The binder covers a patch of a YceI-like lipid/polyisoprenoid-binding protein from Rhodococcus, where a pair of strand segments, nearby loops and a short stretch of helix come together.

Target sequence: MFDSGEFTRIHFKARGFWGSIGVEGAFRNARGSVNIGPDGRTDCVMEIDVDSIETGISVRDHHLVGADLLDATTYPTIGFGGTAVHHWESGMHVEGTLAIKGTTRGHGLDVASTLDGEALQASTSSVISLSDYKIQAPLGMLRPTVAVELAARLIRV

Starting binder, a 73-residue minibinder with three helices: HLSKEERAQLRARMMRKPLTGLIGKADSKEDAINVLLKIKNEIIEDDPDEEVQQISKEVRSVIDDLIEELRAQ

All structures and binding effects here are computed, and none has been tested by experiment. Each variant carries mutations in the binder and is compared with the template, the best design so far.

## Variant 1

Q: Binder I55, in helix 3, rests on target S20. Is I55Q predicted to let the binder engage the target more strongly?

A: No, about as strongly. Q55 lies against target W18 instead. Binder P18 and V59 gain contacts while R11 and V52 lose theirs, so the changes may cancel. The template stays.

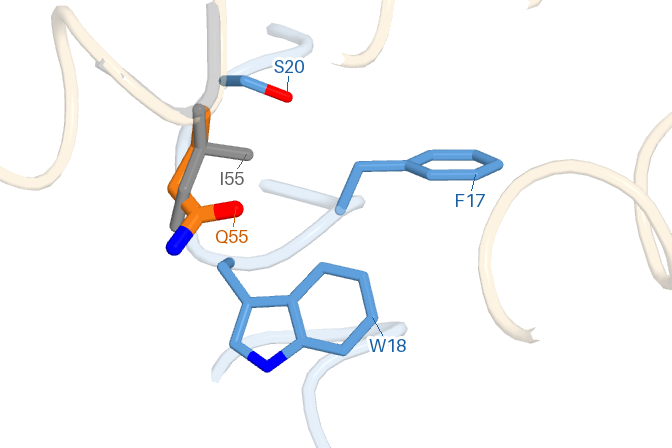
I55Q with target F17, W18 and S20, showing the old side chain in gray, the new one in orange and target residues in blue. Dashes in these pictures mark polar contacts in a single prediction; the description keeps to bonds found in a majority of the models.

## Variant 2

Q: Binder S56, in helix 3, only grazes target S20. Is a gain, a loss or no change expected from S56E?

A: A loss. E56 sits against S20, but binder I43 leaves target I21 and binder V52 leaves target G19. The longer, charged side chain probably disturbs its neighbours' fit.

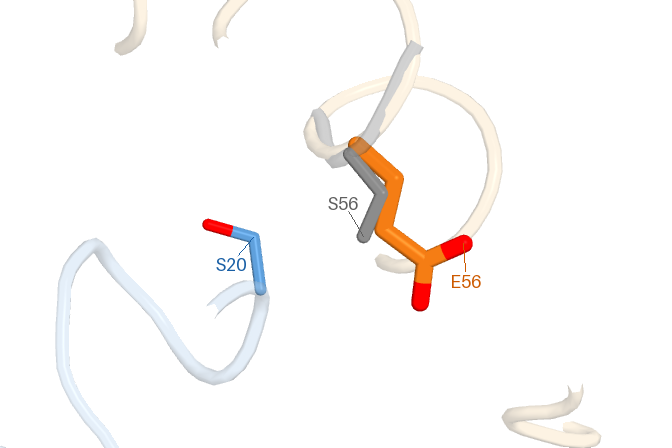
S56E beside target S20.

## Variant 3

Q: Binder L10, in helix 1, has no stable target contact, and I55 rests on target S20. Following L10F and I55A, how does modelled binding compare with the template's?

A: It is better, and this variant becomes the template. F10 brushes target L139, and A55 lightly touches target F17, W18 and S20. Binder P18 reaches target F17, while I39 and V59 reach target I21 and I44 leaves it. The small alanine may let the helices settle closer, but neither mutation is tested alone.

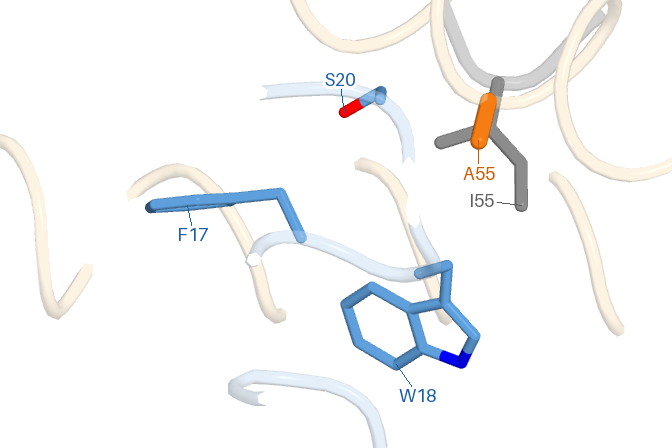
I55A with target F17, W18 and S20.

## Variant 4

Q: Binder N34, in helix 2, makes no lasting contact with the target. In what direction, if any, would N34D move predicted binding?

A: It stays put, as does the template. D34 is also out of contact, so its new charge probably has nothing to act on.

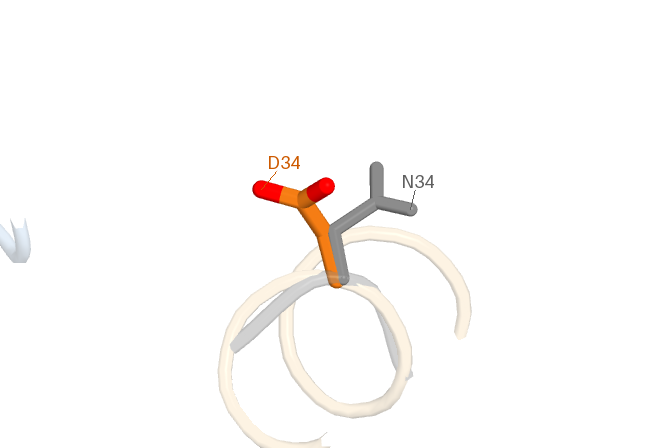
N34D, with no target residue close enough to draw.

## Variant 5

Q: Binder I43, in the loop after helix 2, leans on target I21. How is I43M expected to alter recognition of the target?

A: Recognition worsens. M43 still touches I21, but binder V59 no longer does. Isoleucine branches next to the backbone, and that compact shape may organise this hydrophobic cluster better than a flexible methionine.

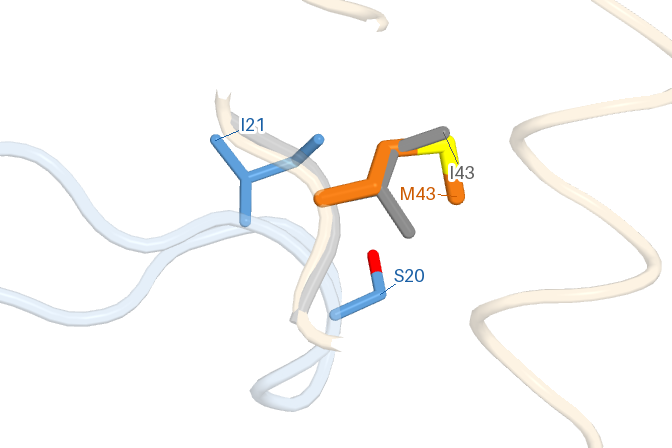
I43M with target S20 and I21.

## Variant 6

Q: Binder V35, in helix 2, sits against target I57 and V59. Is V35Y predicted to make the binder engage more strongly?

A: No, about as strongly. Y35 keeps both contacts and hydrogen bonds to target S58. The bond may merely replace one made with water, and the template keeps valine.

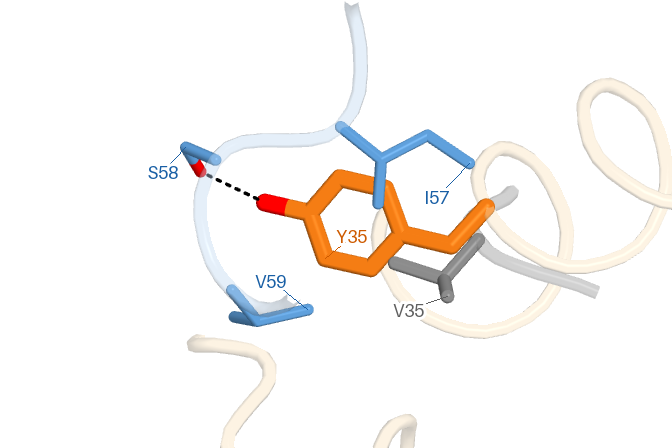
V35Y with target I57, S58 and V59.

## Variant 7

Q: In helix 1, binder F10 brushes target L139 and K25 lies against target V59. Is a gain, a loss or no change computed for F10L with K25Y?

A: No change, so the template stands. L10 has no stable contact, and Y25 takes over the contact with target V59. This hints that I55A mattered more in variant 3, although K25Y could be masking a loss.

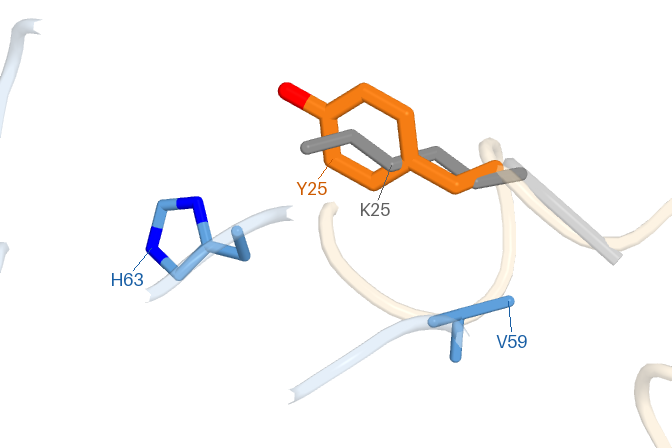
K25Y with target V59 and H63.

## Variant 8

Q: Binder E42, in helix 2, forms a salt bridge with target R60 and a backbone hydrogen bond with target G22. Binder A55 lightly touches target F17, W18 and S20. Following E42L and A55L, how does predicted binding compare with the template's?

A: It is far worse. L42 keeps the backbone bond but cannot pair with R60, and L55 presses on W18. Binder K25 leaves target V59, and I44 shifts from target G22 to I21. The lost charge pair is a likely cause, though added bulk at 55 may contribute.

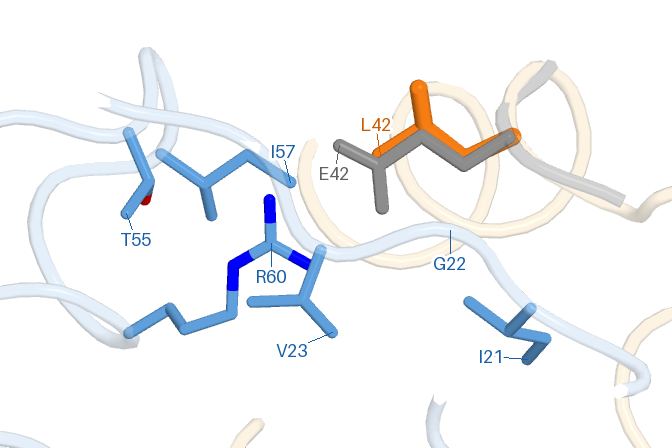
E42L with target I21, G22, V23, T55, I57 and R60.

## Variant 9

Q: Binder L22, in helix 1, covers target V59 and R60, while the binder's own V59, in helix 3, meets target F17 and I21. Which way, if any, would L22E with V59M move modelled binding?

A: Downward. E22 gives up leucine's contacts for a hydrogen bond to target H63, M59 keeps valine's partners, and binder K25 leaves target V59. Losing hydrophobic cover at 22 may be costly, but the methionine could also fit poorly.

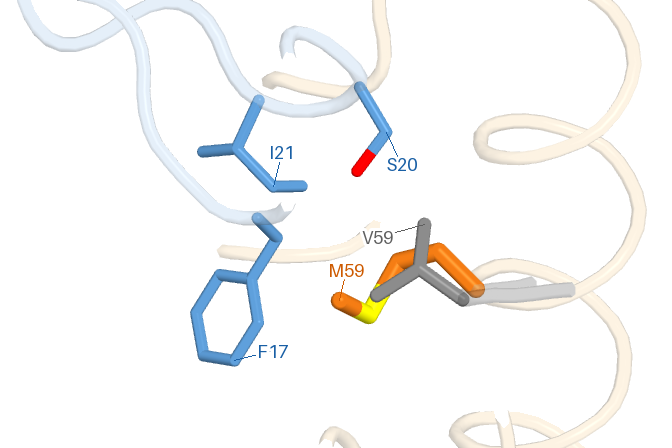
V59M with target F17, S20 and I21.

## Variant 10

Q: Binder V59 spans target F17 and I21. How is V59L alone predicted to alter recognition?

A: Recognition worsens. L59 touches only F17. Binder I43 also leaves target I21, although E42 and I44 now reach it. Leucine and methionine both extend further than valine, suggesting that this space suits a short side chain.

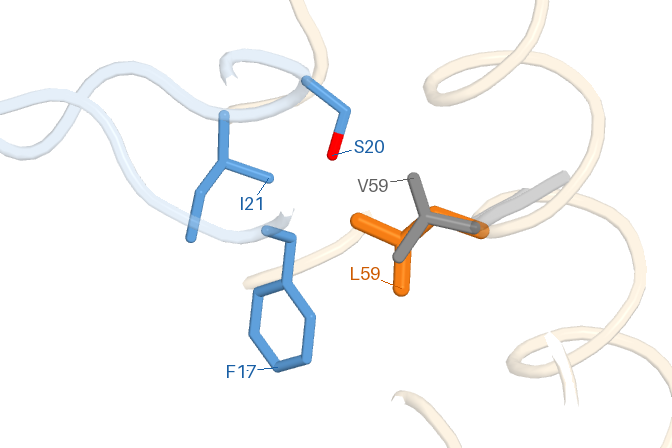
V59L with target F17, S20 and I21.

## Variant 11

Q: Binder I43 leans on target I21 from the loop. Is I43L expected to let the binder engage more strongly?

A: No, less strongly. L43 touches target S20 as well as I21, while binder K25 leaves target V59. Leucine has isoleucine's size but, like methionine, lacks its branch next to the backbone, so shape probably matters here.

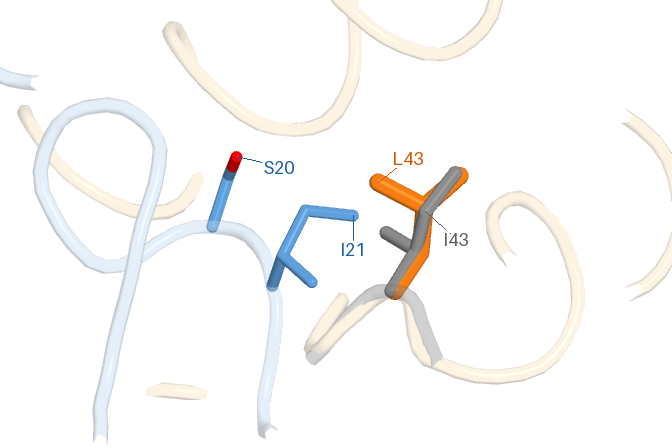
I43L with target S20 and I21.

## Variant 12

Q: In helix 1, binder R11 lies along target W18 and L19 touches target F17. Is a gain, a loss or no change predicted from R11L with L19I?

A: No change, and neither mutation is kept. Both new residues retain the old partners, while binder I44 reaches target I21 and A55 settles against W18. These aromatic rings seem to need only nonpolar surface, which arginine's long stem also supplies.

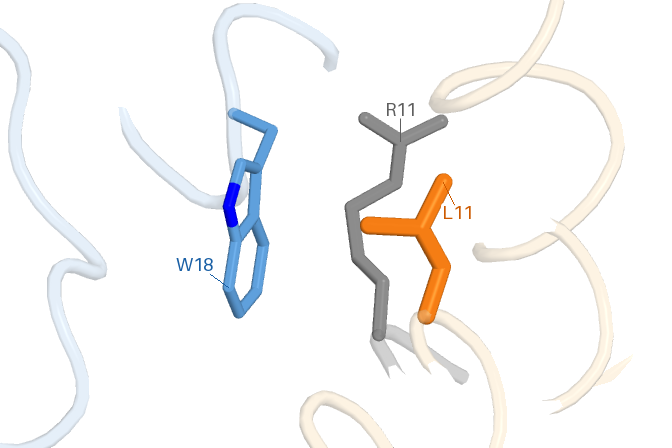
R11L beside target W18.

## Variant 13

Q: Binder P18, in helix 1, meets target F17 and M141. Binder I44, in the loop, contacts target R15, S20 and G22, with a backbone hydrogen bond to S20. Following P18M and I44E, how does computed binding compare with the template's?

A: It is comparable, so the template stands. M18 keeps proline's partners, and binder F10 rests more firmly on target L139. E44 leaves G22 but adds a salt bridge to R15 and keeps the backbone bond. That bond needs no particular side chain, which may explain the tolerance.

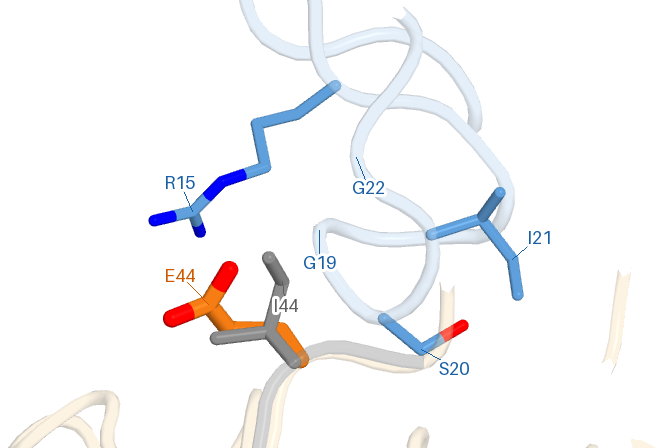
I44E with target R15, G19, S20, I21 and G22.

## Variant 14

Q: Binder F10 brushes target L139, and D47, in the loop, forms a salt bridge with target R15. In what direction, if any, would F10H with D47Q move predicted binding?

A: Downward. H10 makes no stable contact, and Q47 offers R15 only a neutral hydrogen bond. Binder K25 leaves target V59, and I44 trades side-chain contact with target S20 for I21. Since variant 7 tolerates losing F10, the missing charge is the likelier cause, though it is not isolated.

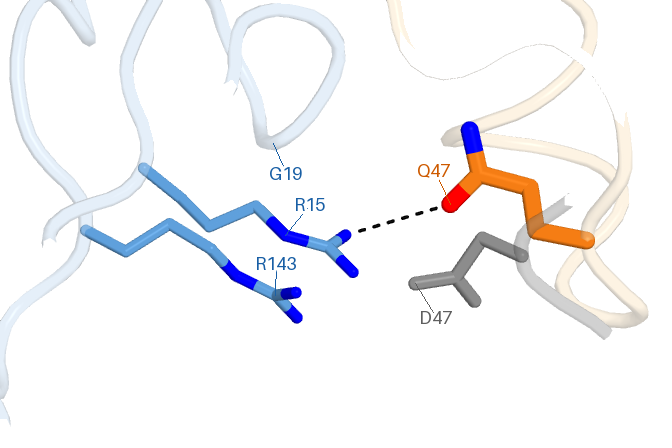
D47Q with target R15, G19 and R143.

## Variant 15

Q: Binder P18 sits against target F17 and M141. How is P18F expected to alter recognition?

A: Recognition improves, and this variant becomes the template. F18 keeps both partners and reaches target H63. Binder F10 now meets target W18 and I44 meets target I21, while K25 leaves target V59. A flat ring probably fills the space by F17 and M141 well, whereas methionine, paired with I44E, showed no benefit.

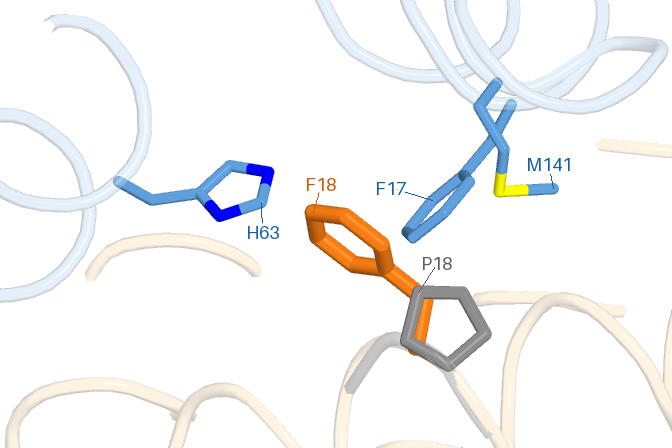
P18F with target F17, H63 and M141.

## Variant 16

Q: Binder K38, in helix 2, hydrogen bonds to the backbone of target G56 and lies along target I57. Is K38R predicted to make the binder engage more strongly?

A: No, about as strongly. R38 makes the same contacts, probably because both residues offer a long stem tipped with a hydrogen-bond donor. The template keeps lysine.

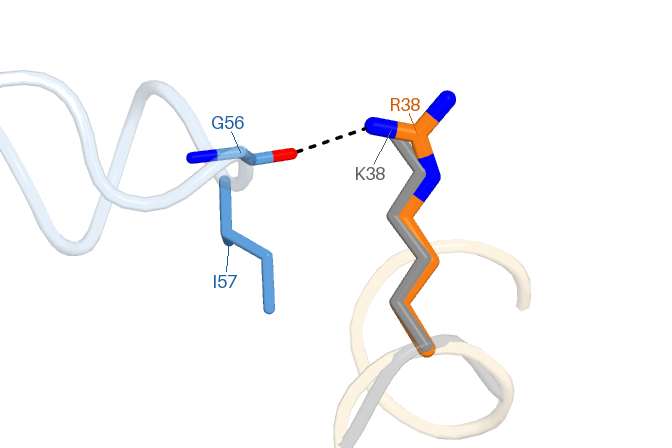
K38R with target G56 and I57.

## Variant 17

Q: In helix 1, binder M14 rests on target W18 and L19 on target F17. Is a gain, a loss or no change expected from M14K with L19R?

A: A loss. K14 still touches W18, but R19 has no stable contact. Binder F18 leaves target H63 and M141, and L22 leaves target V59. New contacts from binder L2 to target L139 and F10 to target P138, and a salt bridge from D47 to target R143, do not compensate. Charges on this hydrophobic face probably shift the helix, though the mutations' separate roles are unknown.

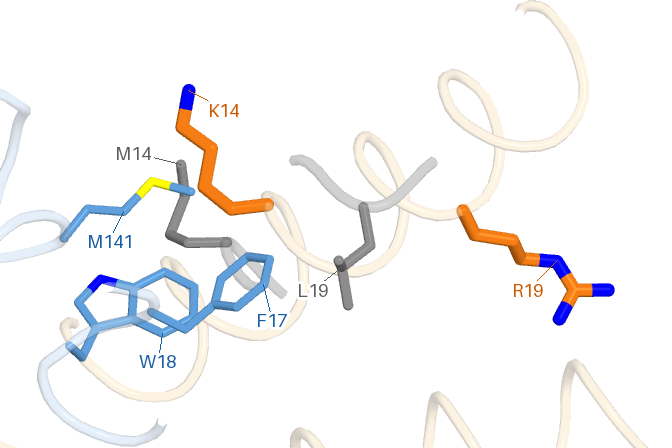
M14K and L19R with target F17, W18 and M141.

## Variant 18

Q: Binder F18 touches target F17, H63 and M141. Following F18H, how does modelled binding compare with the template's?

A: It is comparable, and the template keeps phenylalanine. H18 holds F17 and M141 but not H63, suggesting that a ring in this space matters more than reaching H63.

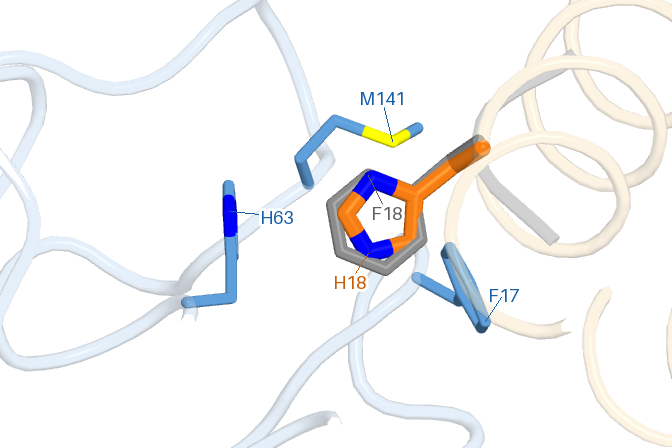
F18H with target F17, H63 and M141.

## What the target wants

The best design is variant 15, which carries L10F, P18F and I55A. It is predicted to bind far better than the starting binder, and its interface is modelled with confidence.

Final sequence: HLSKEERAQFRARMMRKFLTGLIGKADSKEDAINVLLKIKNEIIEDDPDEEVQQASKEVRSVIDDLIEELRAQ

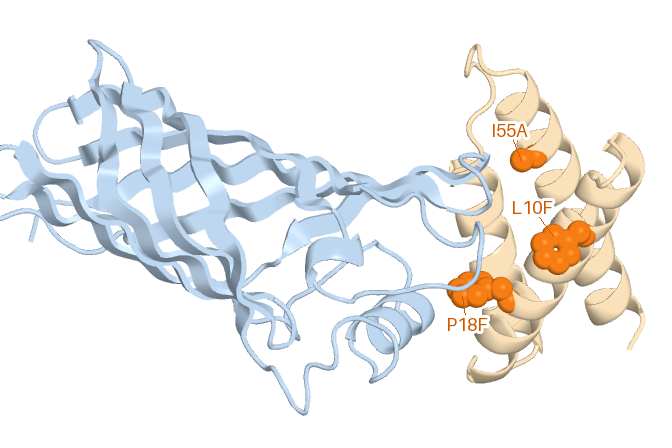
The whole final complex, with the target in pale blue, the binder in pale orange and side chains that differ from the start as orange spheres.

The predictions favor nonpolar cover for target F17 and W18, supplied by binder positions 10, 11, 14, 15, 18 and 19, with an aromatic ring at 18. Around target I21, they favor compact, branched residues, namely isoleucine at binder 43 and valine at 59, with alanine nearby at 55. Binder L22, V35 and I39 cover the patch formed by target I57 and V59.

The polar anchors are backbone hydrogen bonds from binder 42 and 44 to target G22 and S20, and a long donor at binder 38 that reaches target G56. Acidic residues at binder 42 and 47, facing target R60 and R15, appear worth keeping, although each is replaced only alongside another mutation.

The predictions argue against glutamate at binder 56 and against leucine or methionine at 43 and 59. Less certainly, they also argue against charged residues at 14, 19 and 22. Extra contacts alone are a poor guide, since several variants add them with no predicted gain.